Student: The target is the ribonuclease VapC from Gammaproteobacteria, and the site is a largely helical surface with adjoining loops, mixing charged and hydrophobic side chains.

The target sequence is: MGYVKVTARVLFDTCVWIDFLRFPDGRAGDLLAEALEDDTALLCGAITTELLQGAKSSKENKQLDLIFSSIESLPCDESLWHEAGLVLQKLRQQGITVPLTDALIAVIAKKHHVDVVTLDKHFKYLPVKGWRNK

The starting minibinder is: EKAQEIFQRYAEELFGNADAIRREGRRQGFHAFLELEVDFIDELEADLGDLDRAERRAAARRIYKLFLAINRALRGGDSEELDLRLAAIMQ

Tutor: The structures, like every verdict on whether binding rises, falls or holds, are computed rather than measured. Each candidate is built on the best design so far, the incumbent, and compared with it.

Student: Do Arg27Tyr, Ala69Arg and Asn71Lys together make this a weaker binder?

Tutor: Yes, it is predicted to be weaker. The binder's Arg27, on helix 2, forms a salt bridge with target Asp19 and hydrogen bonds to the backbone of Asp19, Phe23, Asp25 and Gly26. Binder Ala69 and Asn71 make little or no contact. The candidate has no reliable pose; losing the arginine is a plausible cause, though it isn't isolated here.

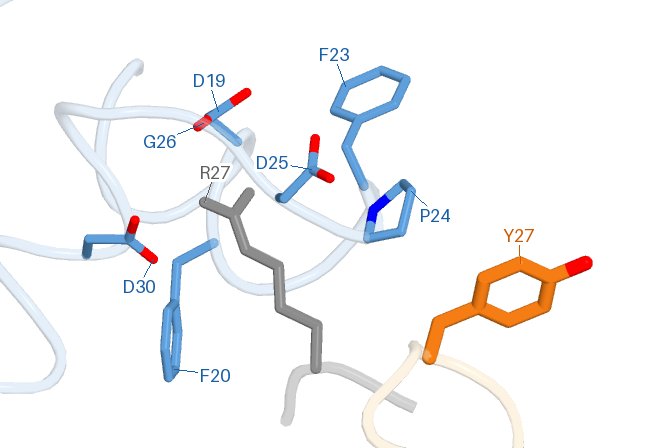
Arg27Tyr is overlaid near target Asp19, Phe23 and Asp25, with the old side chain gray, the new one orange and target residues blue. The close-ups each come from a single predicted structure, whose polar contacts are dashed; the discussion ignores those that don't recur across predictions.

Student: Is Leu34Met an upgrade over the incumbent?

Tutor: No, it's a predicted downgrade. Binder Leu34 rests against target Gln63 and Ile67. Methionine is also hydrophobic, but longer and more flexible, so shape may matter here. Its own contacts are uncertain.

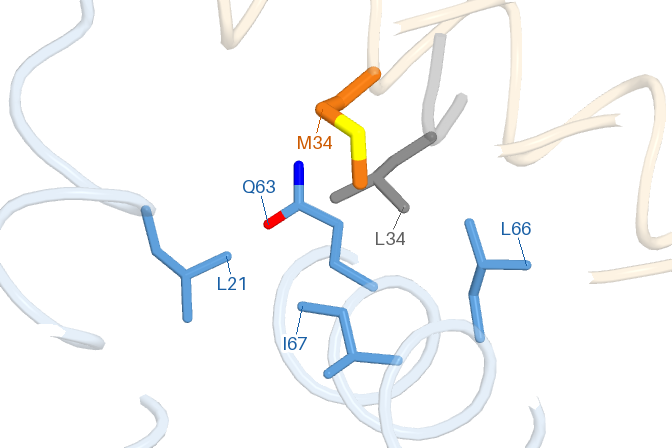
Leu34Met is shown with target Leu21, Gln63, Leu66 and Ile67.

Student: Is Leu34Asp likely to make the binder stickier?

Tutor: No, it's expected to be less sticky. No dependable pose emerges, but putting a charge where leucine covered target Ile67 probably costs both hydrophobic contact and hydration.

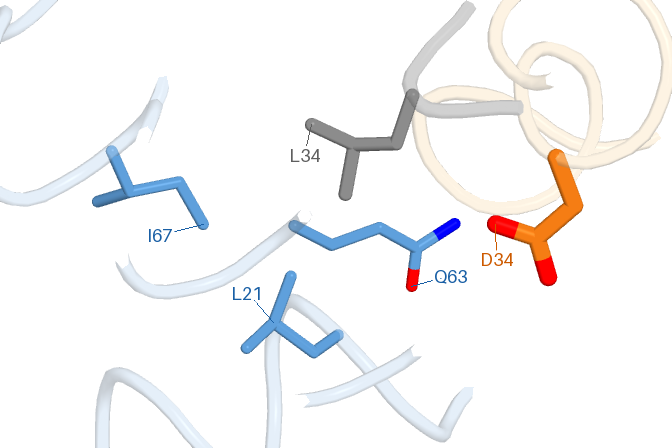
Leu34Asp is overlaid near target Leu21, Gln63 and Ile67.

Student: Do Glu37Phe, Ala60Leu and Leu68Tyr improve binding, or are they a liability?

Tutor: Together they're a predicted liability. In the incumbent, binder Glu37 lies against target Leu66, binder Ala60 only grazes the target, and binder Leu68 meets the target's own Glu37. All the replacements add bulk and might crowd the interface, but the candidate's placement is unclear and none can be singled out.

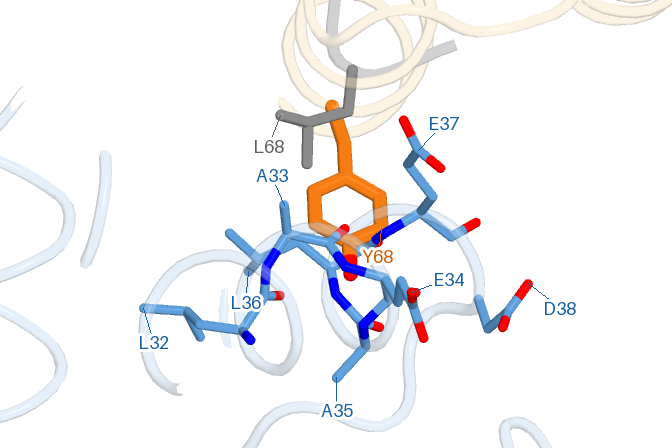
Leu68Tyr is overlaid near target Leu36, Glu37 and Asp38.

Student: Were the binder to carry Arg27Glu, how would it fare?

Tutor: Worse than the incumbent, by prediction, with no trustworthy pose. Glutamate cannot donate arginine's hydrogen bonds to the target's loop backbone, and it would presumably repel target Asp19.

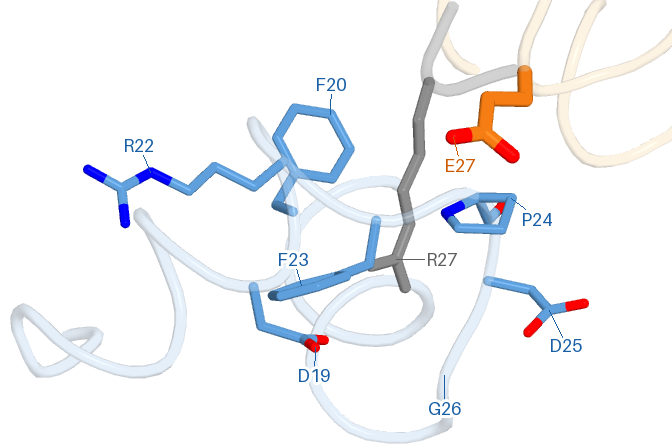
Arg27Glu is overlaid near target Asp19, Phe23, Asp25 and Gly26.

Student: Do Arg26Asn, Arg27Leu and Arg61His sacrifice binding strength?

Tutor: Yes, predicted strength is sacrificed. Binder Arg26 touches target Ala33, and binder Arg61 hydrogen bonds to the backbone of target Ser70. The new contacts are unresolved. Leucine cannot reproduce Arg27's polar network, although the other substitutions may also contribute.

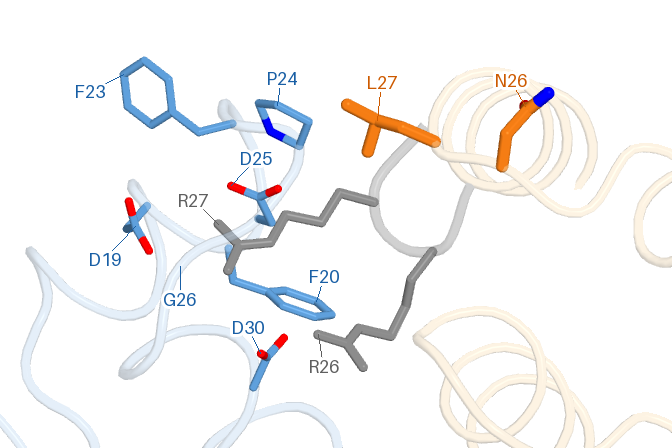
Arg27Leu and Arg26Asn are overlaid near target Asp19, Asp25 and Asp30.

Student: Does Arg26Leu make this a weaker binder?

Tutor: Not weaker; it's predicted to be stronger, in fact, and becomes the incumbent. Leucine keeps the contact with target Ala33 and adds target Glu37, against which binder Asn71 and Arg75 now also settle. A compact nonpolar side chain may suit alanine's methyl group and glutamate's carbon stem.

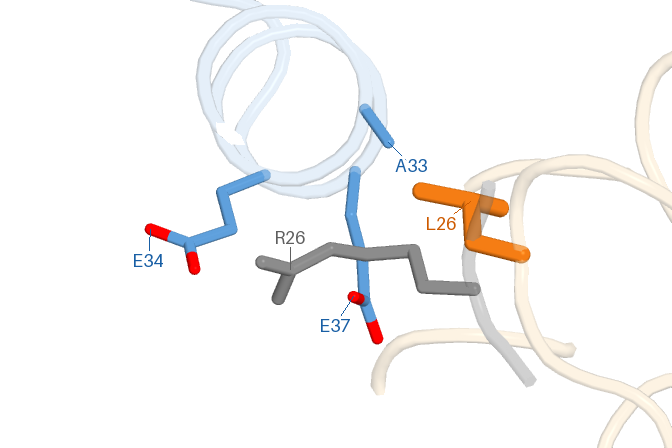
Arg26Leu is overlaid near target Ala33, Glu34 and Glu37.

Student: Is Ile41Tyr an upgrade?

Tutor: No, it's a large predicted downgrade. Binder Ile41 sits against target Leu66. Tyrosine's ring may fit poorly in that space, though there is no reliable pose to confirm it.

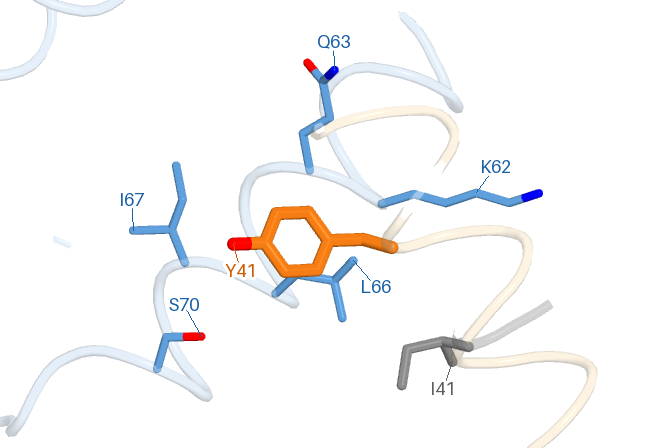
Ile41Tyr is overlaid near target Lys62, Gln63 and Leu66.

Student: Is Leu34Ser likely to make the binder stickier?

Tutor: No, it's expected to be far less sticky. In this incumbent, Leu34 contacts target Ile67, which a small polar serine probably cannot cover. Like methionine and aspartate, it leaves the binder's placement uncertain.

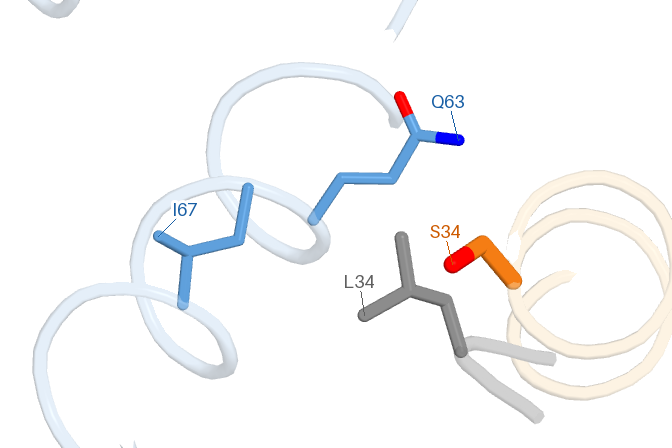
Leu34Ser is shown with target Gln63 and Ile67.

Student: Do Phe30Val, His31Trp and Glu37Gln improve binding, or are they a liability?

Tutor: They're a severe predicted liability. Binder Phe30 covers target Phe20, Leu36 and Ile67, while binder His31 touches target Leu21. Binder Glu37 meets target Leu66 and hydrogen bonds to Ser70. Valine may underfill the hydrophobic patch and tryptophan may crowd its edge, but the new contacts are unknown and the effects inseparable.

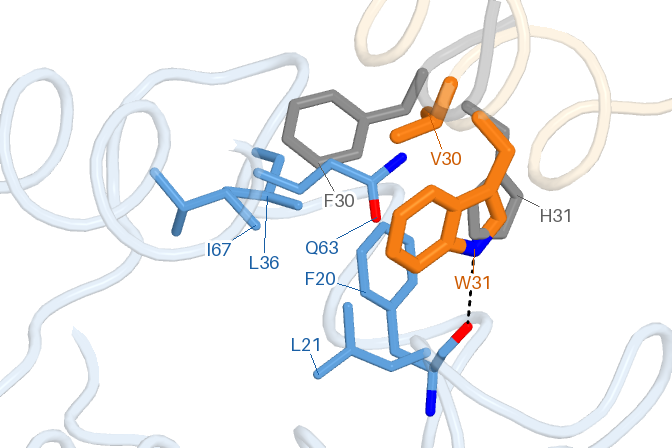
Phe30Val and His31Trp are shown with target Phe20, Leu21, Leu36 and Ile67.

Student: Were the binder to carry Leu26Ile, how would it fare?

Tutor: Far worse than the incumbent, as modelled, and without a settled pose. Leu26 fits against target Ala33 and Glu37. Isoleucine branches closer to the backbone, which may spoil that fit, but the contacts don't explain so large a drop.

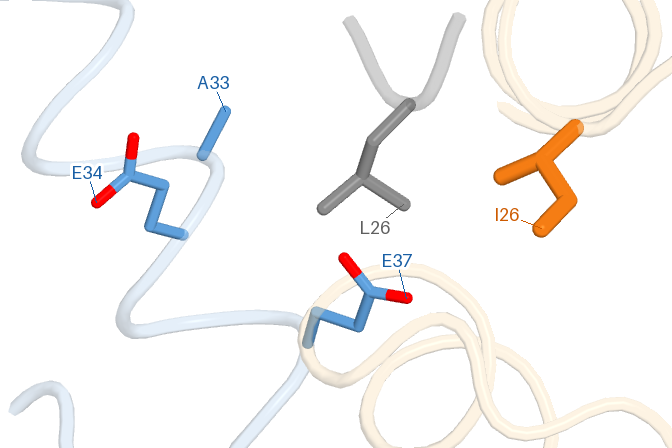
Leu26Ile is overlaid near target Ala33, Glu34 and Glu37.

Student: Does Leu68Lys sacrifice binding strength?

Tutor: Yes, a great deal of predicted strength is lost. Binder Leu68, on helix 3, lies against target Glu37 and Asp39. Lysine looks a natural partner for those acids, yet no convincing pose results, and the contacts don't say why.

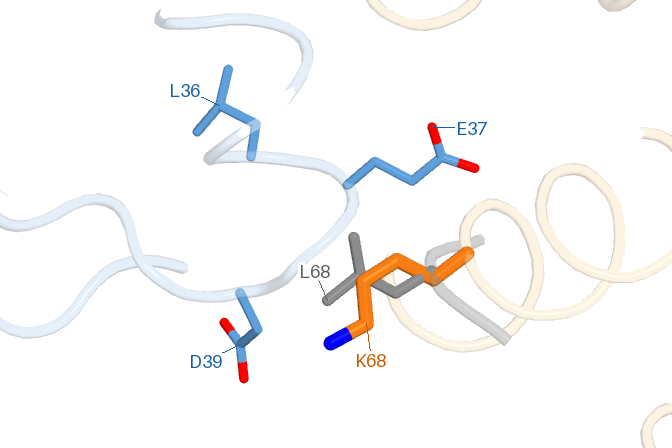
Leu68Lys is shown with target Leu36, Glu37 and Asp39.

Student: Do Leu26Ile, Tyr64Ile and Arg72Asn make this a weaker binder?

Tutor: Yes, far weaker in the prediction. Binder Tyr64 leans on target Ser70 and Ile71, and binder Arg72 hydrogen bonds to the backbone of target Glu37. The shorter replacements may not reach, though their positions are uncertain. Leu26Ile is very damaging alone, so the others' share is unknown.

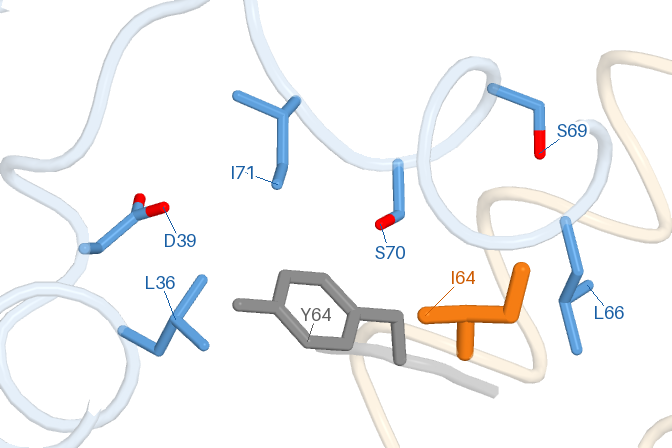
Tyr64Ile is shown with target Ser69, Ser70 and Ile71.

Student: Is the binder substitution Glu37Tyr an upgrade?

Tutor: Yes, it's a large predicted upgrade, and the new incumbent. Tyrosine gives up the hydrogen bond to target Ser70 but stays on target Leu66, where binder Phe33 and Ala60 join it. Binder Arg61 gains a hydrogen bond to the backbone of target Ser69. Better burial of Leu66 plausibly outweighs the losses: binder Phe30 and Leu34 leave target Ile67, and binder His31 leaves target Leu21.

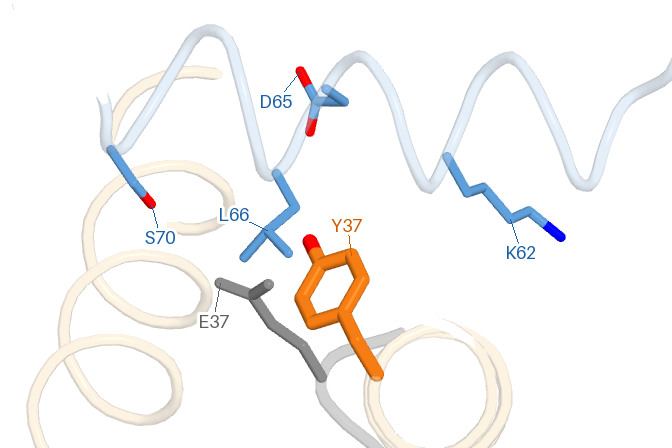
Glu37Tyr is shown with target Lys62, Asp65, Leu66 and Ser70.

Student: Are Glu35Asn, Asp50Gly and Leu68Lys likely to make the binder stickier?

Tutor: Yes, it's expected to be stickier, and all three carry forward. Binder Asn35 trades a salt bridge with target Lys59 for hydrogen bonds to Lys59 and Gln63. Binder Leu68 only skims the target in the outgoing incumbent, whereas Lys68 forms a salt bridge with target Asp39 and hydrogen bonds to the backbone of Leu36 and Glu37. Binder Arg72 loses its bond to that backbone, and position 50, in a loop, has no steady contact either way. Since Leu68Lys alone fares badly on an earlier incumbent, its value may depend on Tyr37 or the accompanying substitutions.

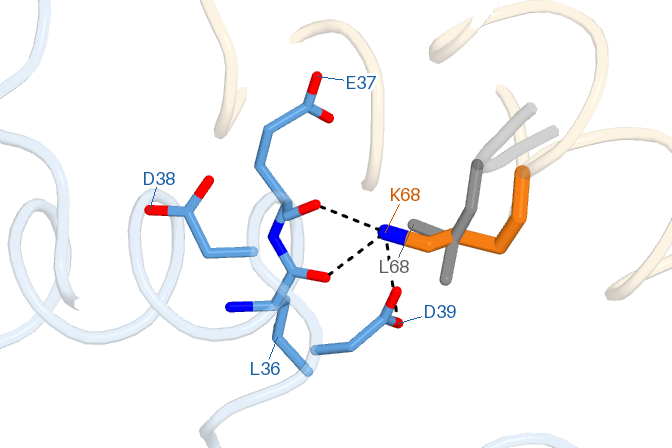
Leu68Lys is shown with target Leu36, Glu37, Asp38 and Asp39.

Student: On this incumbent, does Ile41Tyr improve binding, or is it a liability?

Tutor: It's again a major predicted liability. Both side chains touch target Lys62, but with tyrosine, binder Val38 loses its packing against target Gln63, as does binder Asp42 against Lys62. The ring may displace this stretch of helix, despite new contacts at target Glu37.

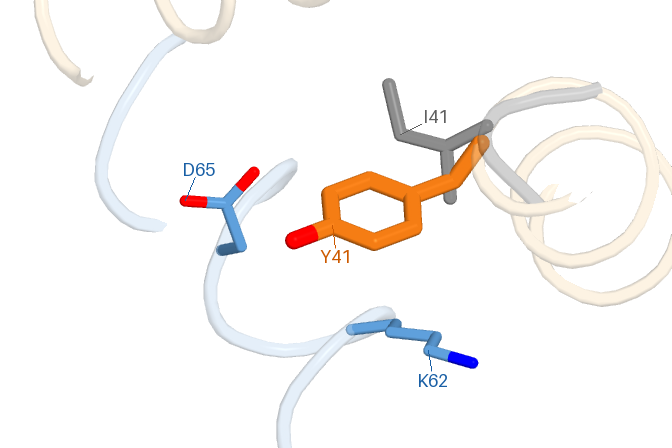
Ile41Tyr is shown with target Lys62 and Asp65.

Student: Were the binder to carry Glu1Met, Val38Ala and Ile41Tyr, how would it fare?

Tutor: Far worse, by prediction. Binder position 1 makes no steady contact. Ala38 keeps target Lys59 and Lys62 but loses Gln63, while Tyr41 adds target Asp65. Binder Arg27 also loses its hydrogen bond to target Asp25. A smaller neighbour apparently doesn't rescue the tyrosine.

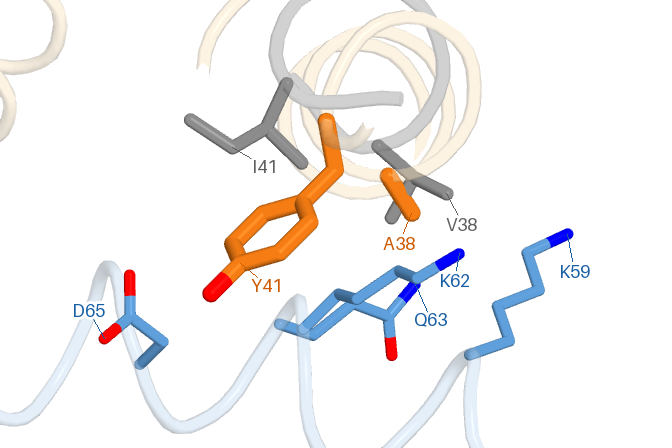
Val38Ala and Ile41Tyr are shown with target Lys59, Lys62, Gln63 and Asp65.

Student: Which design is best overall?

Tutor: The one carrying Arg26Leu, Glu35Asn, Glu37Tyr, Asp50Gly and Leu68Lys. It is predicted to bind far better than the start, with a confidently modelled interface.

Its sequence is: EKAQEIFQRYAEELFGNADAIRREGLRQGFHAFLNLYVDFIDELEADLGGLDRAERRAAARRIYKLFKAINRALRGGDSEELDLRLAAIMQ

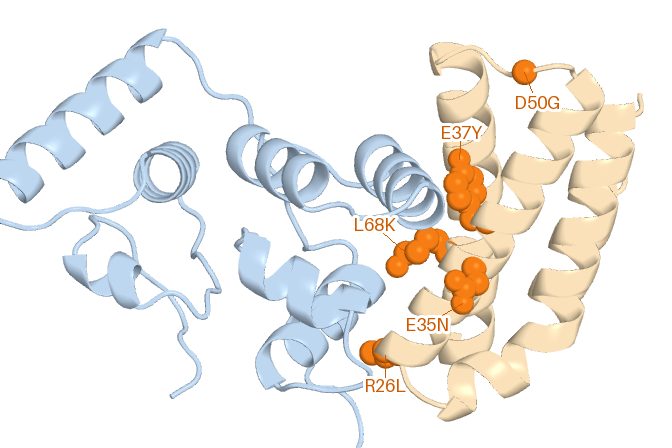
The whole complex shows the target in pale blue and the binder in pale orange, with substituted side chains as orange spheres.

Student: What does this target want from a binder?

Tutor: The predictions favor an interface carried by helix 2. Arginine at binder position 27 engages target Asp19, Asp30 and the loop backbone between them. Leucine at 26 fits against target Ala33 and Glu37, phenylalanine at 30 covers target Phe20 and Leu36, and tyrosine at 37 lies over target Leu66. Binder Leu34, Val38 and Ile41 supply aliphatic packing along target Lys62 and Gln63.

At the edges, the favored design has Asn35 bonding to target Lys59 and Gln63, and Lys68 pairing with target Asp39, though these are supported only in combination. The predictions argue against replacing the binder's Arg27, against isoleucine at 26, against methionine, aspartate or serine at 34, and against tyrosine at 41.